# Mutating a minibinder against a Methylophaga DUF3305 protein

The target is a DUF3305 domain-containing protein from Methylophaga.

Target sequence: MQDSPSDHFNASPVLLKRPSQSRWSSFTWQLLGIQPAIANEVIEKARQDGELLSLPAMRIQLYPQFCEAYHVNLTSNQPGVYLVCQDAPAAEQPRPLLLTVDFDEAASYMEAGQQVLEAPLAGELCVWLERYVIAHYRPQAPKKRRRQNWQPEQEQS

Starting binder sequence: GEIRLSDPEVLDAFIDYVQDQIAQNPANRRQGERAIRLARRDPDRAQRRFRGLFRKFVRAYRKVLAQ

This is the structural model for those sequences.
Amino acid sequence: MQDSPSDHFNASPVLLKRPSQSRWSSFTWQLLGIQPAIANEVIEKARQDGELLSLPAMRIQLYPQFCEAYHVNLTSNQPGVYLVCQDAPAAEQPRPLLLTVDFDEAASYMEAGQQVLEAPLAGELCVWLERYVIAHYRPQAPKKRRRQNWQPEQEQS
Amino acid sequence: GEIRLSDPEVLDAFIDYVQDQIAQNPANRRQGERAIRLARRDPDRAQRRFRGLFRKFVRAYRKVLAQ
């Protein structure tokens, strides 16, 4: 029996806080990347260009019915991983809500006014996502409309 | 507050705000550019369609106005 890859990946986002000249905010936050989960707590480290912040591990959860979104991400010009955070003053530590590899999911939070940060989808995370998509993605023949199971509101609400 | 996107001064500020969000994080580009295009064409509809983004902008805009 060939085993399917895990449907989740635990990773710690790594952020950089920098001063900003924007009239809208005194600071900006950048997602530098993710690393495999190695800590249960926030880790801060000063740098010359700002402050490095490593967040506690977050779970990236996958679902077979959303594999088209994962496939689109993997084959895009800029494959990404997206950190969604609560809207908060830029001087404060970000309050993470969700770590996802589904761009449409992340984009819906931006429309709602939350902050979305992006880093390149790379390394072990990329390999894992590719294996999951290979194992579960069954592209449908051309349909005029997507099925409802593509966006299960009860599971999201 | 009665800040409305149909006010030309508000519209200019909103566009600048969204462009700043895009500059800080390219993940915002697609939805931000859609918001700007609709806001220029039909600000009342943009205010409804991007209600959450507009509320976030209004909070930031009020701080700028208070300075």

All structures and binding changes here are computed predictions, not measurements.

## F57L

Does the binder mutant F57L bind less well than the parent sequence, the best design so far?

Result: Yes, it is predicted to bind less well and is dropped. Both side chains reach from helix 4 to the target's W24, but leucine probably covers that broad indole ring less fully than phenylalanine.

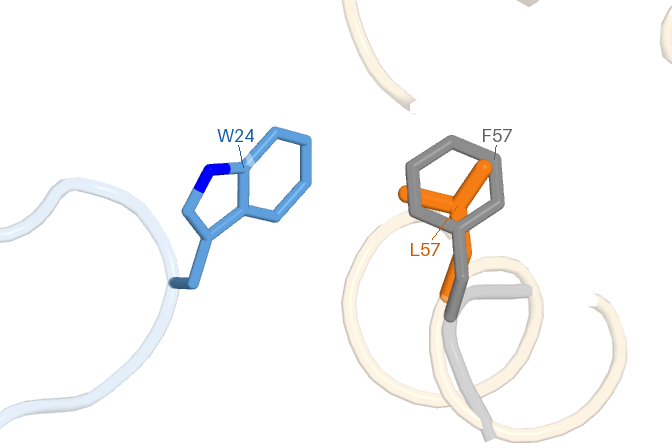
F57L beside target W24, with the old binder laid onto the new pose, the old side chain gray, the new one orange and target residues blue. Dashes in these pictures mark polar contacts in a single prediction; a bond that most other predictions lack is treated as absent in the text.

## K56Y+Y61H

Would you keep K56Y+Y61H or drop it?

Result: Drop it; predicted binding suffers badly. In the parent sequence, helix 4 sets K56 against target D87 and G113, and Y61 against target W24. The mutant cannot be placed reliably, so its contacts offer no explanation. Losing a positive charge near D87 or shrinking the ring beside W24 could each contribute.

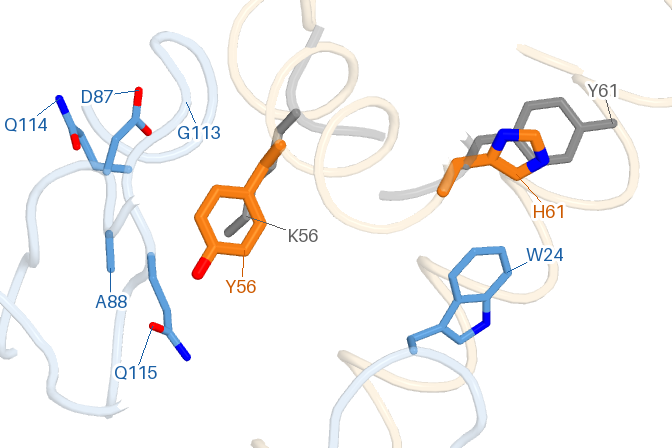
K56Y+Y61H with nearby target residues, including W24, D87 and G113.

## A27Y+G52T

Does A27Y+G52T show enhanced affinity over the parent sequence?

Result: No, predicted affinity is diminished, and the parent sequence stays. On helix 2, Y27 spreads over target Y82, F103, M110, V116 and E118, but loses alanine's backbone hydrogen bond to E118. On helix 4, T52 presses against target G113, which glycine only grazed. The binder also shifts, so either mutation may fit poorly despite the added contact.

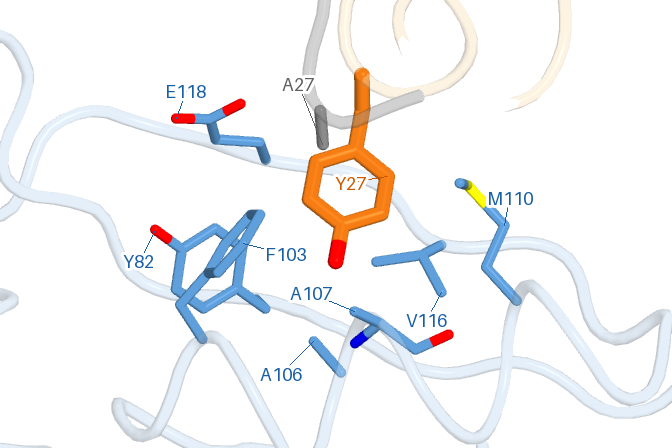
A27Y among target residues including Y82, F103, M110, V116 and E118.

## L53D+F57R

What does L53D+F57R do to binding?

Result: It greatly weakens predicted binding and is discarded. Two hydrophobic residues of helix 4 become charged. D53 only brushes target G113, while R57 gives up target W24 for a glancing contact with P89. The binder moves, and its R59 loses a salt bridge to target D87. Stripping hydrophobic cover from W24 is a plausible part of the cost.

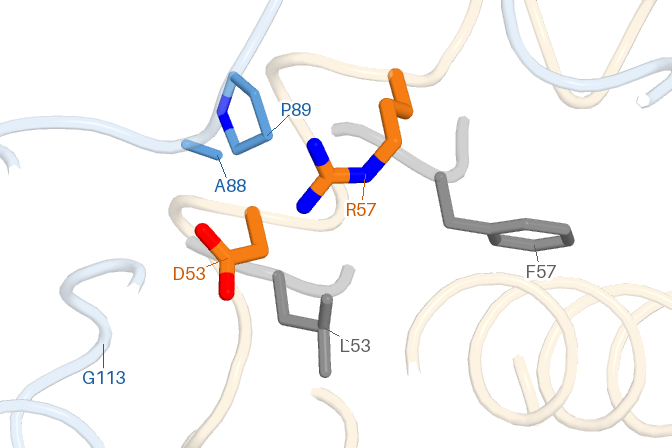
L53D+F57R near target A88, P89 and G113, with the old binder laid onto the new pose.

## A60W

Does A60W bind less well than the parent sequence?

Result: Yes, far less well in the prediction, so alanine stays. A60 on helix 4 lies directly against target W24, and with tryptophan there the model finds no convincing arrangement. The space probably cannot hold so large a ring.

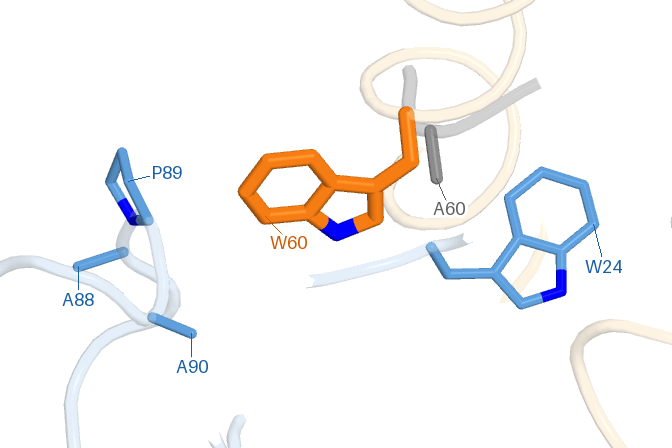
A60W with target W24, A88, P89 and A90.

## A27F

Would you keep A27F or drop it?

Result: Keep it; predicted binding improves, making this the parent sequence. Alanine touched only target E118, whereas phenylalanine also reaches Y82, F103, A106, A107, M110 and V116. Filling this largely hydrophobic patch apparently outweighs losing the backbone hydrogen bond to E118. The earlier tyrosine mutant may have suffered from its hydroxyl or from the accompanying G52T.

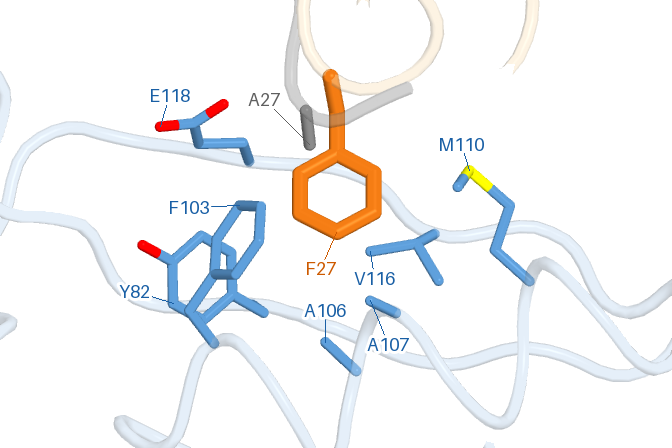
A27F among target Y82, F103, A106, A107, M110, V116 and E118.

## N28I

Does N28I show enhanced affinity over the parent sequence?

Result: No, computed affinity is comparable, and N28 stays. Isoleucine on helix 2 rests against target M110, which asparagine only skimmed, but binder Q31 loses contact with target E111. The two effects may cancel.

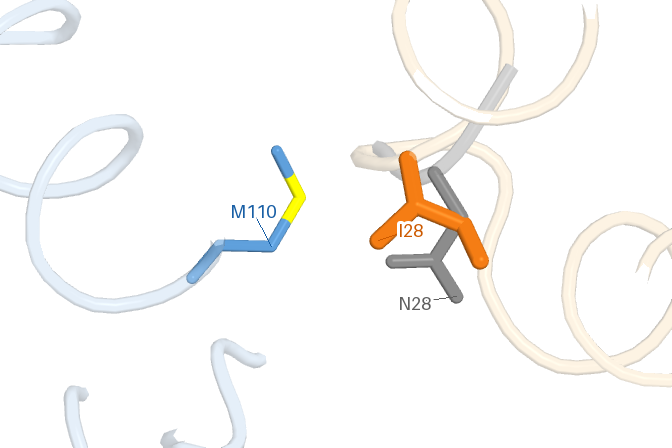
N28I beside target M110.

## Y17A

What does Y17A do to binding?

Result: Nothing notable; predicted binding holds steady, and Y17 is retained. Alanine on helix 1 still touches target W24, suggesting that the tyrosine ring is dispensable. New contacts elsewhere, including a salt bridge from binder R49 to target E111, could also mask a loss.

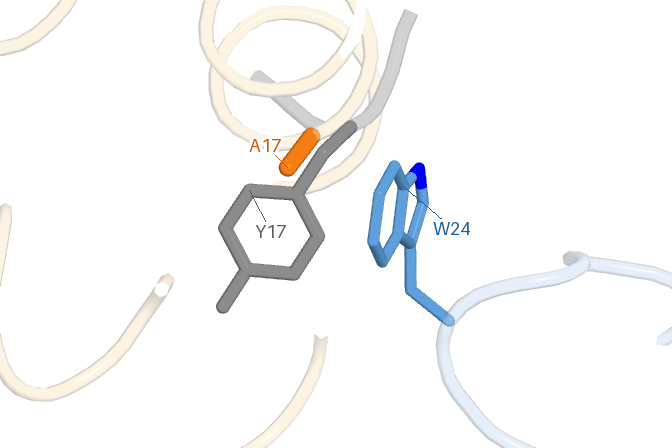
Y17A beside target W24.

## Q31Y+G52H

Does Q31Y+G52H bind less well than the parent sequence?

Result: No, it is predicted to bind better, and both mutations carry forward. Y31 on helix 2 keeps glutamine's contacts with target M110 and E111, offering the methionine an aromatic face. H52 settles against target A112 and G113, which glycine scarcely reached. Both may fill open space, but their contributions cannot be separated.

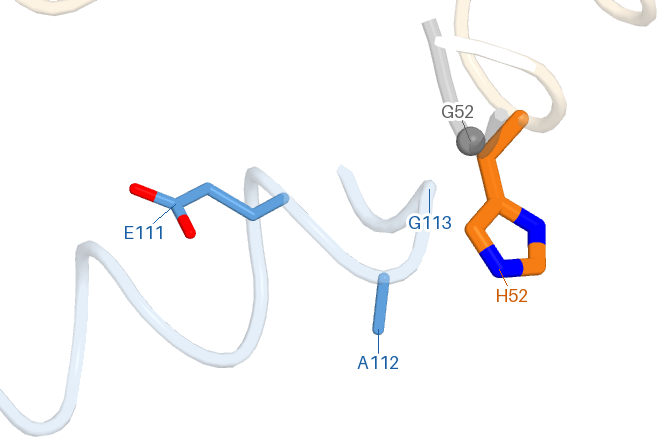
G52H beside target E111, A112 and G113.

## D20W+K63A

Would you keep D20W+K63A or drop it?

Result: Keep it as the new parent sequence; modelled binding improves. W20 on helix 1 preserves aspartate's hydrogen bond to target S22 and its contact with W24, while extending over S22, S25 and A90. Binder R59 gains contacts with target A88 and P89, including a hydrogen bond to the A88 backbone. Position 63 has no lasting target contact in either form, so tryptophan is the likelier cause, though it is not tested alone.

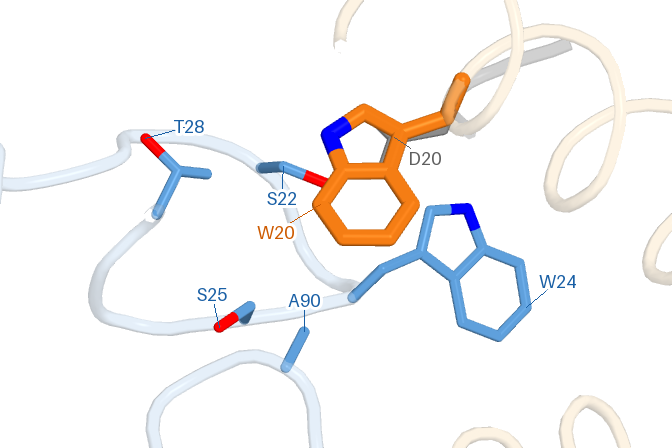
D20W among target S22, W24, S25, T28 and A90.

## K56H

Does K56H show enhanced affinity over the parent sequence?

Result: No, expected affinity is comparable, so K56 remains. Lysine lies against target D87, while histidine hydrogen bonds to D87 and the G113 backbone. These bonds may merely make up for losing a full positive charge near the aspartate.

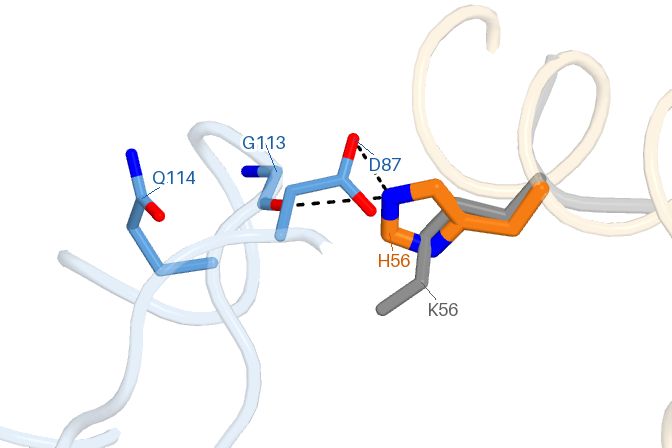
K56H near target D87, G113 and Q114.

## A13L+A60Y

What does A13L+A60Y do to binding?

Result: It sharply weakens predicted binding and is dropped. Both positions still touch target W24. L13 on helix 1 adds target R23, and Y60 adds P89 and a hydrogen bond to the A90 backbone. However, binder R55 loses its salt bridge to target D87, and binder R59 lets go of A88. Given A60W, crowding at position 60 is the likelier problem.

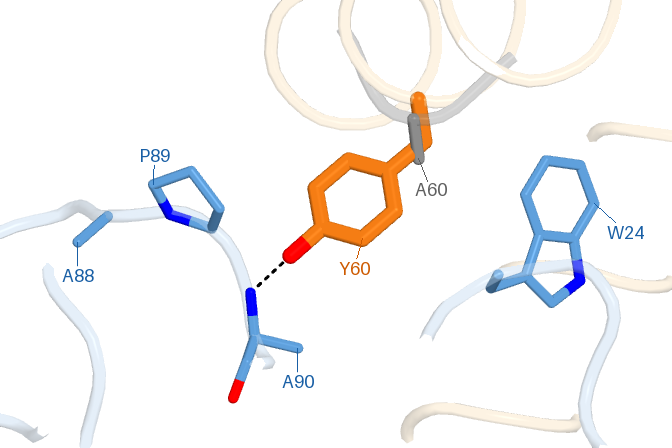
A60Y with target W24, A88, P89 and A90.

## R30M+A60I

Does R30M+A60I bind less well than the parent sequence?

Result: Yes, less well by prediction, and neither mutation is kept. Position 30 on helix 2 makes no persistent target contact before or after. I60 still meets target W24, but the links from binder R55 to target D87 and from binder R59 to target A88 vanish again. Even isoleucine may be too bulky, although R30M could contribute.

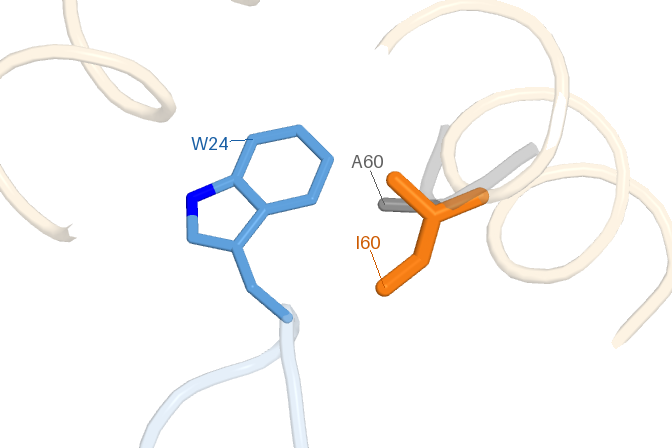
A60I beside target W24.

## F27L+R55G

Would you keep F27L+R55G or drop it?

Result: Drop it; predicted binding suffers. Leucine stays in the hydrophobic patch but no longer reaches target A106, A107 or E118. Glycine removes R55's salt bridge to target D87, though binder K56 forms one instead, and it may destabilize helix 4. Either mutation could explain the decline.

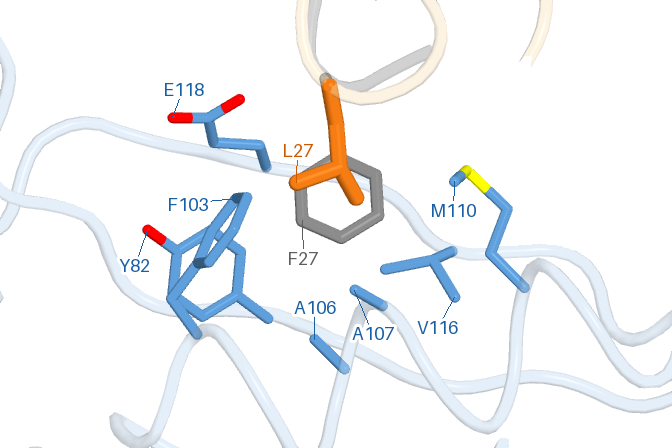
F27L among target residues including Y82, F103, A106, A107 and M110.

## D16E+Y17F

Does D16E+Y17F show enhanced affinity over the parent sequence?

Result: No, modelled affinity is comparable, and the parent sequence stands. On helix 1, E16 keeps aspartate's salt bridge to target R23 and hydrogen bond to W24, while F17 touches W24 as tyrosine did. The essential chemistry seems preserved, and added contacts elsewhere bring no clear benefit.

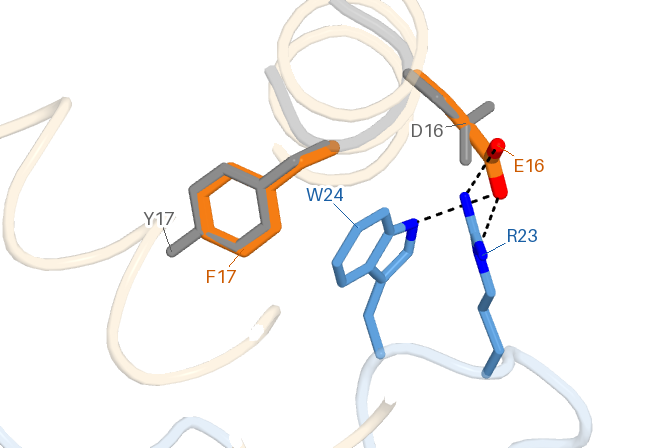
D16E+Y17F beside target R23 and W24.

## Y31N+F57D

What does Y31N+F57D do to binding?

Result: It severely weakens predicted binding and is discarded. Y31 covered target M110 and E111, and F57 lay against target W24. With small polar residues at both positions, no dependable complex emerges. Losing both aromatic surfaces is a likely cause, but the blame cannot be divided.

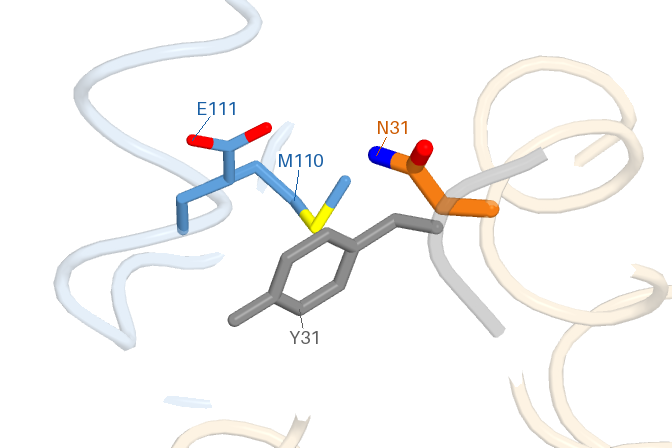
Y31N with target M110 and E111.

## Y17W

Does Y17W bind less well than the parent sequence?

Result: No, it is predicted to bind just as well, and Y17 stays. Tryptophan touches target W24, as tyrosine, phenylalanine and alanine all do here, suggesting that size matters little at this position.

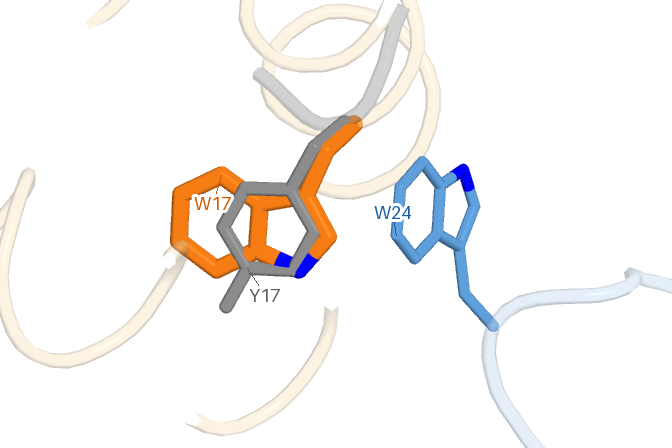
Y17W beside target W24.

## The final design

The best design is D20W+A27F+Q31Y+G52H+K63A. It is predicted to bind far better than the starting binder, with a confidently modelled interface.

Final binder sequence: GEIRLSDPEVLDAFIDYVQWQIAQNPFNRRYGERAIRLARRDPDRAQRRFRHLFRKFVRAYRAVLAQ

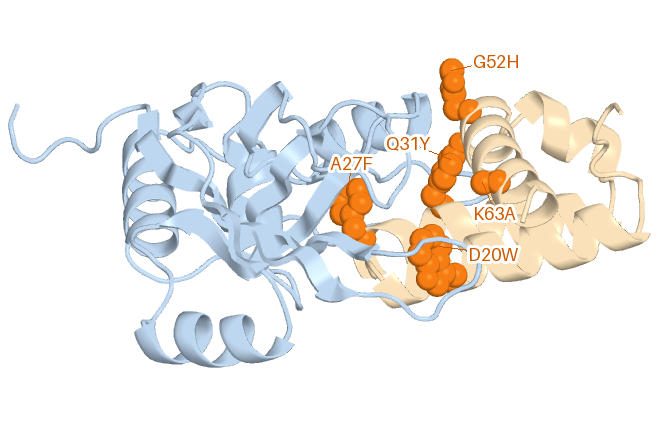
The final complex, with the target pale blue, the binder pale orange and side chains that differ from the start as orange spheres.

## What this target wants from a binder

The predictions favor hydrophobic cover at two sites. For the target patch around Y82, F103, M110 and V116, they favor phenylalanine at binder position 27, the only gain traced to a single mutation. Around target W24, they favor binder F57 and a small A60, with A13, Y61 and V64 completing the enclosure. Binder W20, Y31 and H52 extend the contact surface, though each arrived with a second mutation.

Polar contacts border these sites. The favored design has an acidic binder residue 16 facing target R23, binder R55 and R59 pairing with target D87, and binder N25 hydrogen bonding to the target's V116 backbone. Binder positions 17, 28 and 56 tolerate the single substitutions tried.

The predictions argue against enlarging binder position 60 or replacing F57 with a smaller or charged residue. Extra contacts alone do not ensure better predicted binding, especially when they displace existing ones.